Mutating a nanobody against a Nocardioides PqqD family protein

The target was a PqqD family protein from Nocardioides, possibly a single domain of it: MTALARRTSVLHVGDAARVVLLDLDDAAHPPRILTGPAAEIWAAVDGRRSLADVTQEVAEAFGAPVDEVADDVSAFVATLLREGLLQEVA

The starting nanobody, numbered sequentially along its chain like the target, was: QVQLVESGGGLVQPGRSLRLSCAASGYPISVFLTAWYRQAPGKQRELVASIAFGGRTNYADSVKGRFTISRDNGKNTVYLQMNSLKPEDTAVYYCNVDNGQYWGQGTQVTVSS

The predicted pose of the binder on its target:
């Protein structure tokens, strides 16, 4: 099972309502501000949850069926993985 | 840096259709409220349609049943399908991501006989 983790070079300050990210390995980008569903997704990634587990946590946080949010969560996580803000771990 | 680029505007006759596109770069639209606003000359910018996380949509009363907002997360693009266009729909249409933080440059829609 593949878990999702925040990459250690990414500083983050905040919580599930609002978090500011700064990737120390990518000084060309300004800090990213995540709010709403983006902040909830970031907060749900703990190094132990798979994409399915993260999706379940976020769906519960928004009081929505998993199937209504699954594609949107998956798309955002894919972006964070592609940008090197998250990583997969075994 | 986030950029929003609208396209698909033009001059059309009443009763015709147009489809607007808003291509987002650097910003994944799947987790943000994405909206179309429009502004006619001399008027305030008004919400036309929005689509939220989970796919829920909202429409201004003046466009319900005629316009449809949709998105393609794979292309990071939001669309506005505008059917049964009326002269009153004439405006510059703007794409907006989350709380007014990012705006496109706008695309002109003119509906005239």
């Amino acid at each position: 099972m593949t878990a999702l983790a925040r990459r250690t070079s990414v500083l983050h300050v905040g919580d599930a309502a609002r978090v500011v990210l700064l990737d120390l390995d990518d000084a060309a980008h300004p800090p990213r501000i995540l709010t709403g569903p983006a902040a909830e997704i970031w907060a749900a990634v703990d190094g132990r949850r798979s994409l399915a587990d993260v999706t379940q946590e976020v769906a519960e946080a928004f009081g929505a069926p998993v199937d209504e949010v699954a594609d949107d969560v998956s798309a955002f996580v894919a972006t964070l993985l592609r940008e090197g803000l998250l990583q997969e771990v075994a | 840096q986030v950029q929003l680029v609208e396209s698909g505007g033009g001059l059309v006759q009443p009763g015709r259709s147009l489809r607007l596109s808003c291509a987002a770069s650097g910003y994944p639209i799947s987790v943000f409220l994405t909206a179309w606003y429009r502004q006619a000359p001399g008027k305030q910018r008004e919400l036309v349609a929005s689509i939220a996380f989970g796919g829920r949509t909202n429409y201004a009363d003046s466009v319900k049943g005629r316009f449809t907002i949709s998105r393609d997360n794979g292309k990071n693009t939001v669309y506005l399908q505008m059917n049964s266009l009326k002269p009153e729909d004439t405006a510059v249409y703007y794409c907006n991501v989350d709380n007014g933080q990012y705006w496109g440059q706008g695309t002109q829609v003119t509906v005239s006989s």

Every structure and outcome here reflects how a prediction model saw the interface, and none was measured in a lab.

1. We begin with S30N/G54A, a mutation each in the nanobody's CDR1 and CDR2, which was predicted to impair binding relative to the starting design, our first baseline. Both original residues met the same helical aspartate of the target, D72. S30 lay against it and hydrogen-bonded to its backbone, while G54 used its own backbone to bond to it. The variant could not be placed on the target with confidence. Extra bulk on both sides of D72 may have disturbed that arrangement, though the pair did not reveal which mutation mattered.

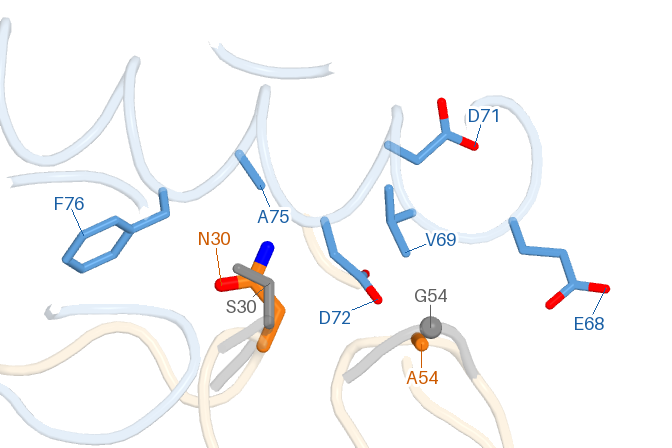
S30N/G54A is overlaid on the earlier pose near target residues E68, V69, D72 and F76, with old side chains in gray, new ones in orange and the target's residues in blue. Only one of the repeated predictions is pictured each time, with dashes for its possible hydrogen bonds; the discussion ignores those that don't recur across predictions.

2. F53P, in CDR2, was predicted to be strongly deleterious. In the baseline, the ring of F53 nestled among the target's P37, V58, F62, V69, D72 and V73, a mostly hydrophobic pocket well suited to a large nonpolar group. With proline, no reliable binding mode emerged. Proline is too short to fill the same space and also constrains the backbone, so the mutation probably removed an anchor and may have reshaped the loop as well.

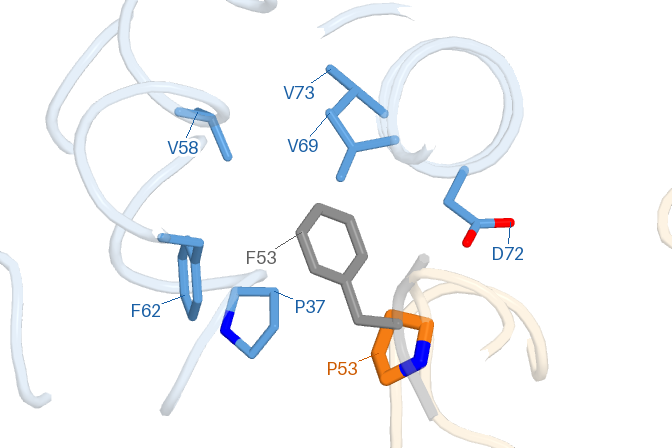
F53P is overlaid on the earlier pose, among target residues P37, V58, F62, V69, D72 and V73.

3. Next came S30H on its own, and it was predicted to weaken binding. The small serine had fitted closely against the target's D72 and bonded to its backbone, whereas the histidine variant had no well-defined position on the target. Histidine can form hydrogen bonds too, but its ring needs much more room, which suggests that space beside this helix was limited.

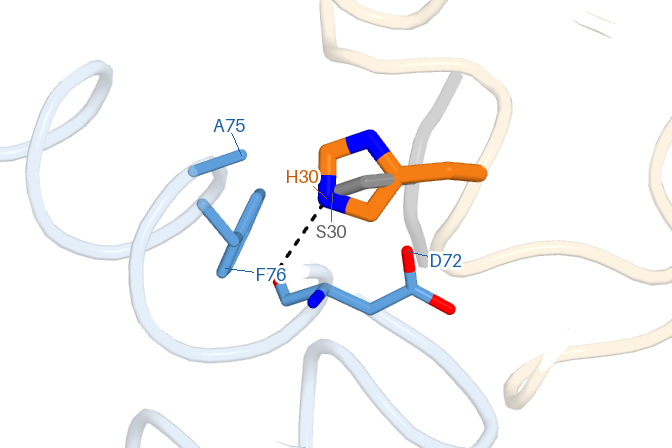
S30H is shown beside target residues D72, A75 and F76.

4. The prediction for G54H was also deleterious. The backbone hydrogen bond from G54 to the target's D72 could no longer be traced, because the model was unsure where the nanobody sat. Why should a side chain matter to a backbone bond? Glycine can adopt backbone angles that are costly for other residues, and the CDR2 turn may have relied on that freedom to present both this bond and the neighboring F53.

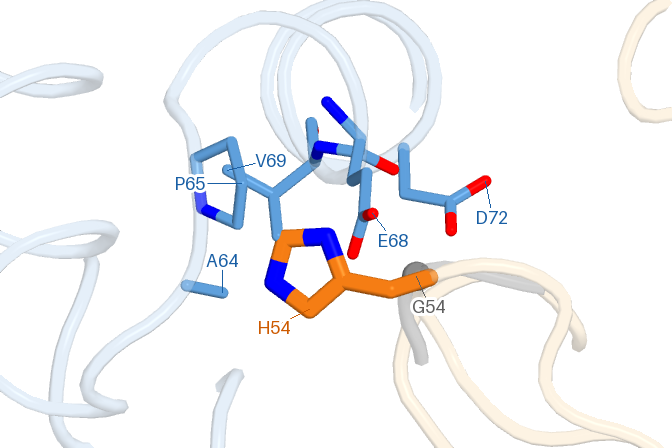
G54H is overlaid on the earlier pose, near target residues A64, E68, V69 and D72.

5. Back in CDR1, V31Y was predicted to impair binding. V31 had rested on a nonpolar patch formed by the target's P37, A38 and F76, and tyrosine left the docking uncertain. A hydrophobic patch does not always reward a larger side chain. The compact valine probably matched the available space, while a long ring ending in a hydroxyl was harder to accommodate.

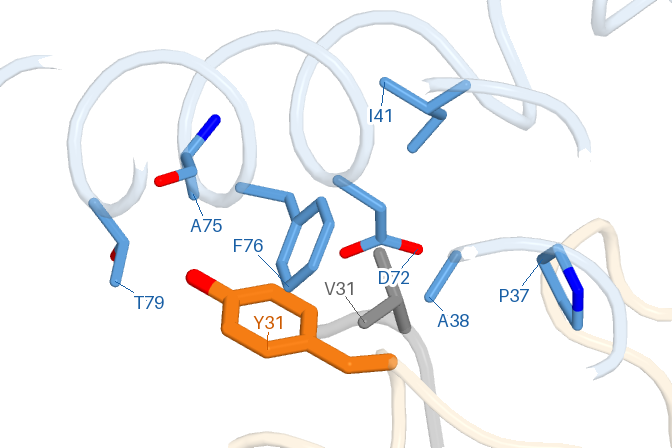
V31Y is shown with target residues including P37, A38, I41 and F76.

6. I29L/S30A, at adjacent CDR1 positions, was predicted to improve binding and became the new baseline. Neither isoleucine nor leucine at 29 made a consistent contact with the target. A30 still lay against the target's D72, but without serine's hydrogen bond, so that bond was dispensable in this setting. A small methyl group may have suited the close approach, or leucine may have helped the loop's internal packing. The contacts did not explain the gain, and neither mutation could be credited alone.

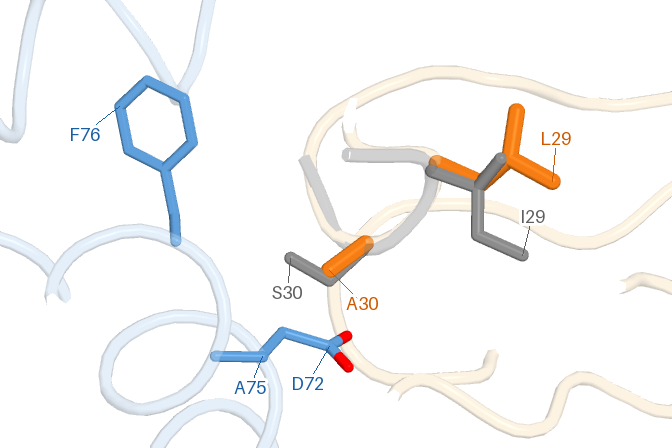
I29L/S30A is shown near target residues D72, A75 and F76.

7. On that baseline, the CDR2 pair A52S/F53L was predicted to impair binding severely. A52 had only grazed the target's D72, while F53 had filled the pocket around V58, F62 and V69. The variant yielded no trustworthy complex. Leucine is hydrophobic, but it lacks the reach and flat face of phenylalanine, so poorer filling of the pocket was the likelier cause. A contribution from the serine could not be excluded.

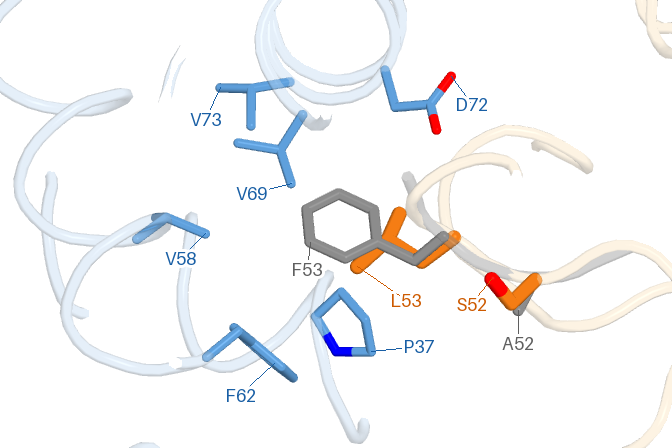
A52S/F53L is overlaid on the earlier pose, with target residues P37, V58, F62, V69, D72 and V73.

8. G54S, a single small substitution, was predicted to be highly deleterious. Where glycine had made its backbone bond to the target's D72, serine left the whole binding mode in doubt. Since even this modest side chain was costly, the result pointed more toward a backbone preference for glycine than toward a simple problem of size.

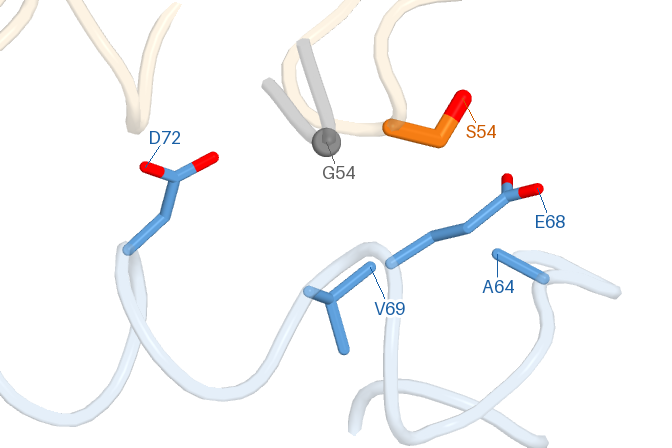
G54S is shown near target residues A64, E68, V69 and D72.

9. With G26E/A30K, both in CDR1, predicted binding fell sharply. G26 had only brushed the target's R32, and A30 had sat against its D72. On paper, each new charge complemented its neighbor, glutamate for arginine and lysine for aspartate. Yet the model found no convincing placement, and so no evidence of either salt bridge. Lysine may have been too long for position 30, in keeping with the histidine result, although losing the glycine could also have hurt.

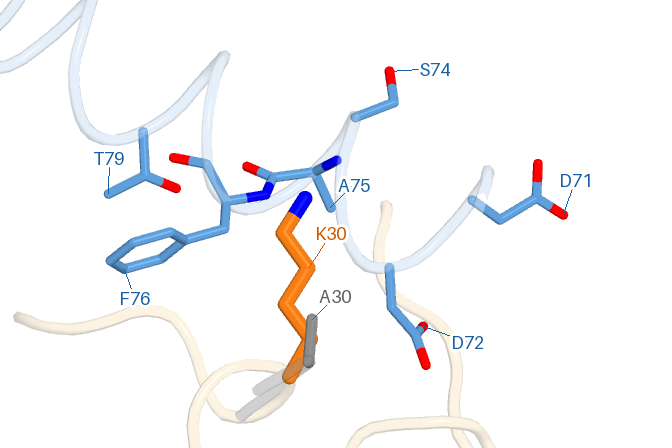
The A30K mutation is overlaid on the earlier pose, near target residues D71, D72, A75 and F76.

10. A30R/F53Y was likewise predicted to be strongly deleterious. The baseline's A30 contact with the target's D72 and its buried F53 gave way to an unresolved interface. Arginine again put a long side chain where small ones had fitted. Tyrosine kept the aromatic ring but added a hydroxyl, which is costly to bury among nonpolar residues without a bonding partner. Either mutation, or both, could have been responsible.

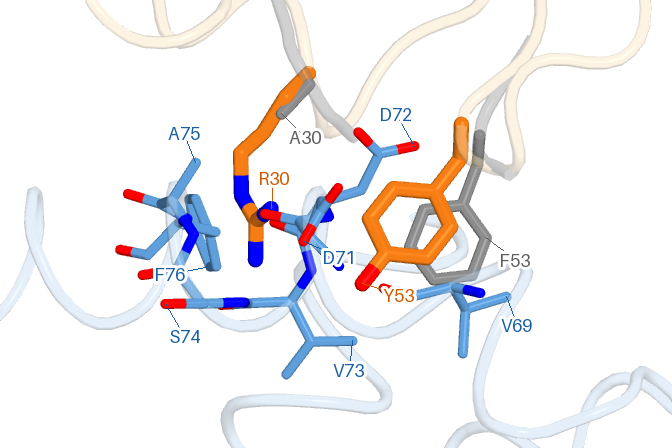
A30R/F53Y is overlaid on the earlier pose, near target residues V69, D72, V73 and F76.

11. Replacing two loop glycines in G26L/G54Q was predicted to impair binding greatly. G26 had been marginal, just reaching the target's R32, whereas G54 had supplied the backbone bond to D72. The variant's orientation on the target was uncertain. Earlier single mutations at 54 made glutamine a plausible culprit, and the effect of leucine at 26 could not be separated from it.

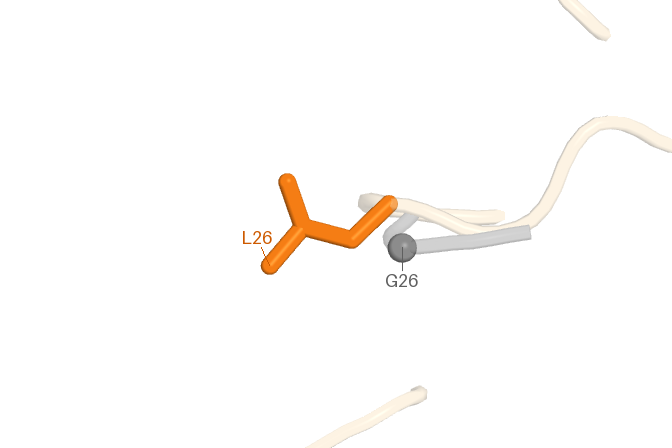
The G26L mutation is overlaid on the earlier pose, with no target residue close enough to be drawn.

12. Turning to CDR3, N99Y was predicted to be neutral, and the baseline was kept. Neither the asparagine nor the tyrosine engaged the target in any sustained way. An aromatic ring can add useful contact when there is a surface within reach, and this one apparently had none.

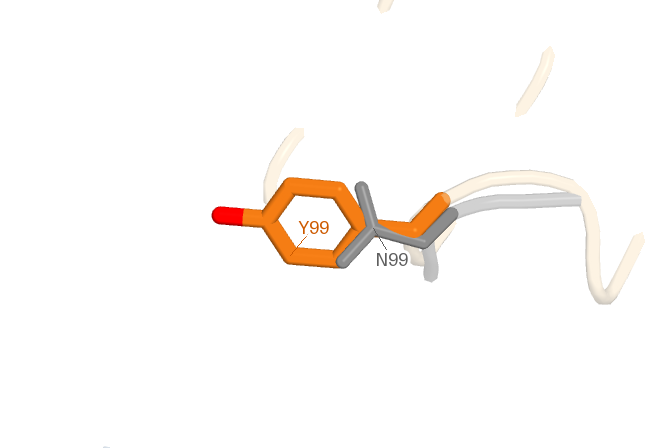
N99Y is shown, with no target residue near enough to appear.

13. For P28I/F53M, the model predicted a large loss of binding. P28 in CDR1 had lain against the target's F76 and T79, and F53 had occupied the hydrophobic pocket. With both replaced, no dependable pose was found. Isoleucine gave up proline's backbone rigidity, and methionine traded a flat ring for a flexible chain. Both remained nonpolar, which suggests that shape mattered at one or both sites.

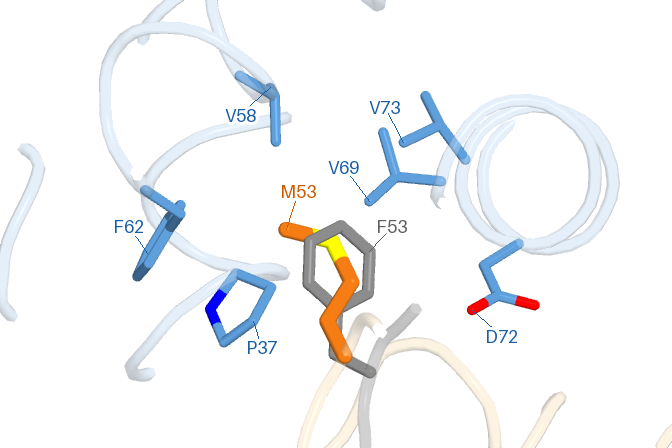
The F53M mutation is shown among target residues P37, V58, F62, V69, D72 and V73.

14. V31I/G54A added just one carbon at each position and was predicted to be highly deleterious. V31 had covered the target's P37, A38 and F76, and G54 had bonded to D72, but the variant could not be docked reliably. Given the other results at 54, losing glycine may have been enough, so this variant did not settle whether isoleucine could serve at 31.

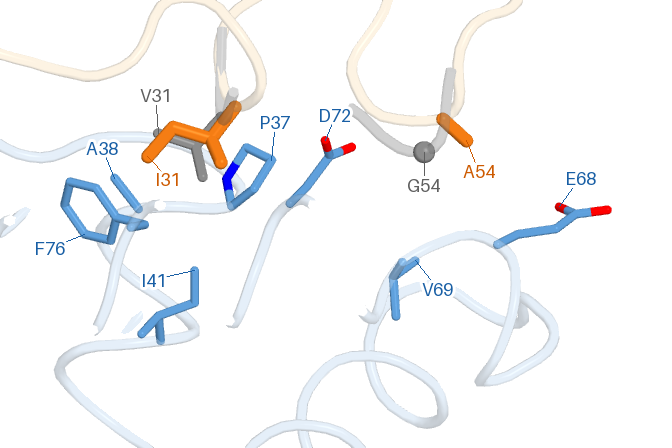
V31I/G54A is shown with target residues including P37, A38, D72 and F76.

15. The CDR2 pair G54F/G55S was predicted to impair binding. This time the complex stayed well defined. F54 kept the backbone bond to the target's D72 and added contacts with F62, A64, E68 and V69, while S55, like the glycine before it, only skimmed D72. In CDR1, V31 gained contact with the target's D72, and F32 with its A38. So a large side chain could fit at 54, and the contacts did not explain the decline. Strain from replacing the turn's glycines may have outweighed the added packing.

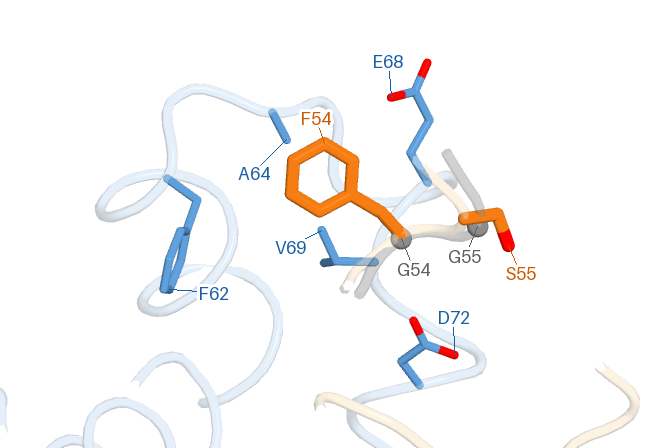
G54F/G55S is shown near target residues F62, A64, E68, V69 and D72.

16. G55Q alone was predicted to be beneficial, and it was carried into the baseline. G55 had made only glancing contact with the target's D72, and Q55 lightly touched both D71 and D72. The clearer changes were in CDR1, where F32 came to rest on the target's A38 and F76, and V31 exchanged its contact with P37 for one with D72. A polar amide is a reasonable neighbor for aspartates, but the gain may have come from a subtle reseating of the nanobody. Unlike its neighbor at 54, this glycine was replaceable.

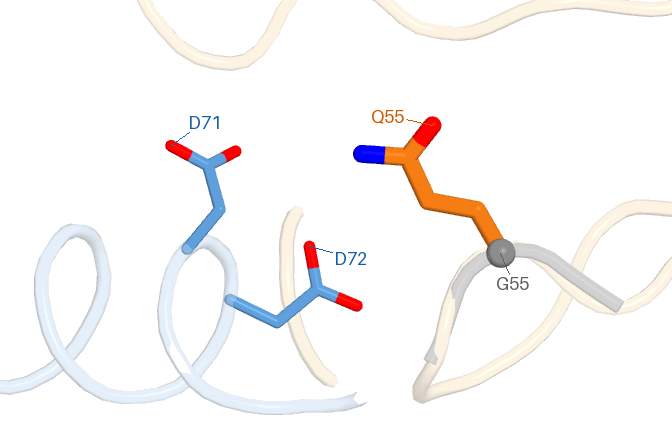
G55Q is shown beside target residues D71 and D72.

17. F32Q/A52R, spanning CDR1 and CDR2, was predicted to improve binding and became the baseline. Q32 gave up the phenylalanine's contacts with the target's A38 and F76, and R52, like alanine, scarcely reached D72. Meanwhile the nanobody's Y27 settled against the target's F76, and V31 returned to P37 while leaving D72. Removing one ring may have let CDR1 sit differently, and arginine may have suited the acidic surroundings, although it showed no salt bridge. The two contributions could not be separated.

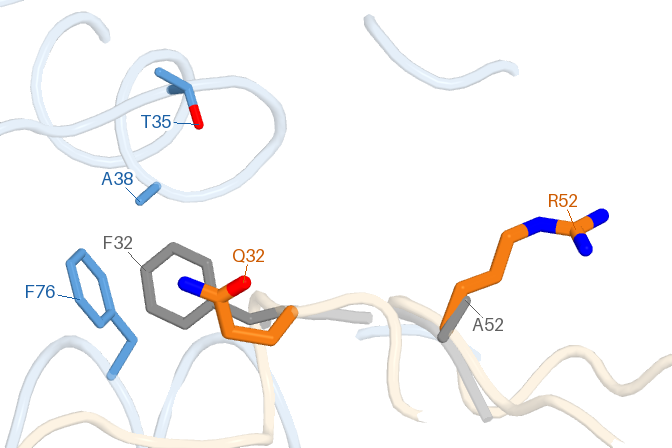
F32Q/A52R is shown with target residues T35, A38 and F76.

The best design overall carried I29L/S30A/F32Q/A52R/G55Q. It was predicted to bind far better than the start, with moderate confidence in its modelled interface.

Its sequence was: QVQLVESGGGLVQPGRSLRLSCAASGYPLAVQLTAWYRQAPGKQRELVASIRFGQRTNYADSVKGRFTISRDNGKNTVYLQMNSLKPEDTAVYYCNVDNGQYWGQGTQVTVSS

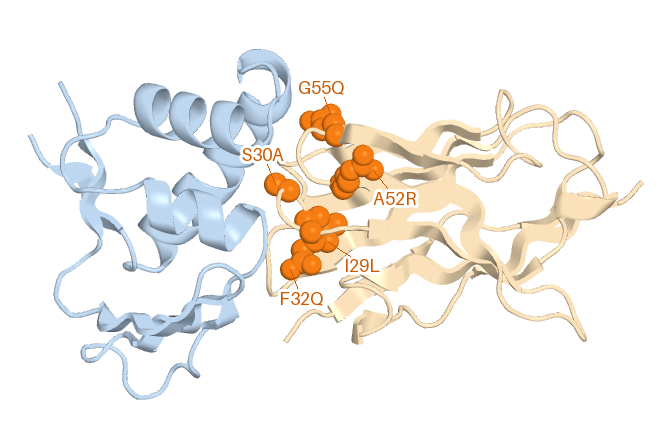
The whole final complex is shown with the target in pale blue, the nanobody in pale orange and the side chains that differ from the start as orange spheres.

So what did this target want from a binder? The predictions favored phenylalanine at nanobody position 53, filling the pocket formed by the target's P37, V58, F62, V69, D72 and V73. They also favored keeping the polar network around the target's D72: a backbone hydrogen bond from G54, a salt bridge from framework R71, and a hydrogen bond from framework N73, which also lay against the target's A75. In the final model, the nanobody's R56 added a salt bridge to the target's E68. R56, R71 and N73 were never mutated, so their importance rested on contacts alone.

In CDR1, the predictions favored a small residue at 30, alanine or serine, against the target's D72, and a compact valine at 31 on its P37, A38 and F76. The nanobody's Y27 and P28 completed the nonpolar cover of the target's F76, reaching L34 and T79 respectively. Useful mutations lay mostly at the edges of the interface, with glutamine at 55 the only one shown to help by itself.

The predictions argued against replacing F53 or G54, and against bulky residues at 30 or tyrosine at 31, although several of those mutations were seen only in pairs. They gave no reason to add an aromatic ring at 99, away from the target, or to assume that more contacts or a nearby opposite charge would make a better design.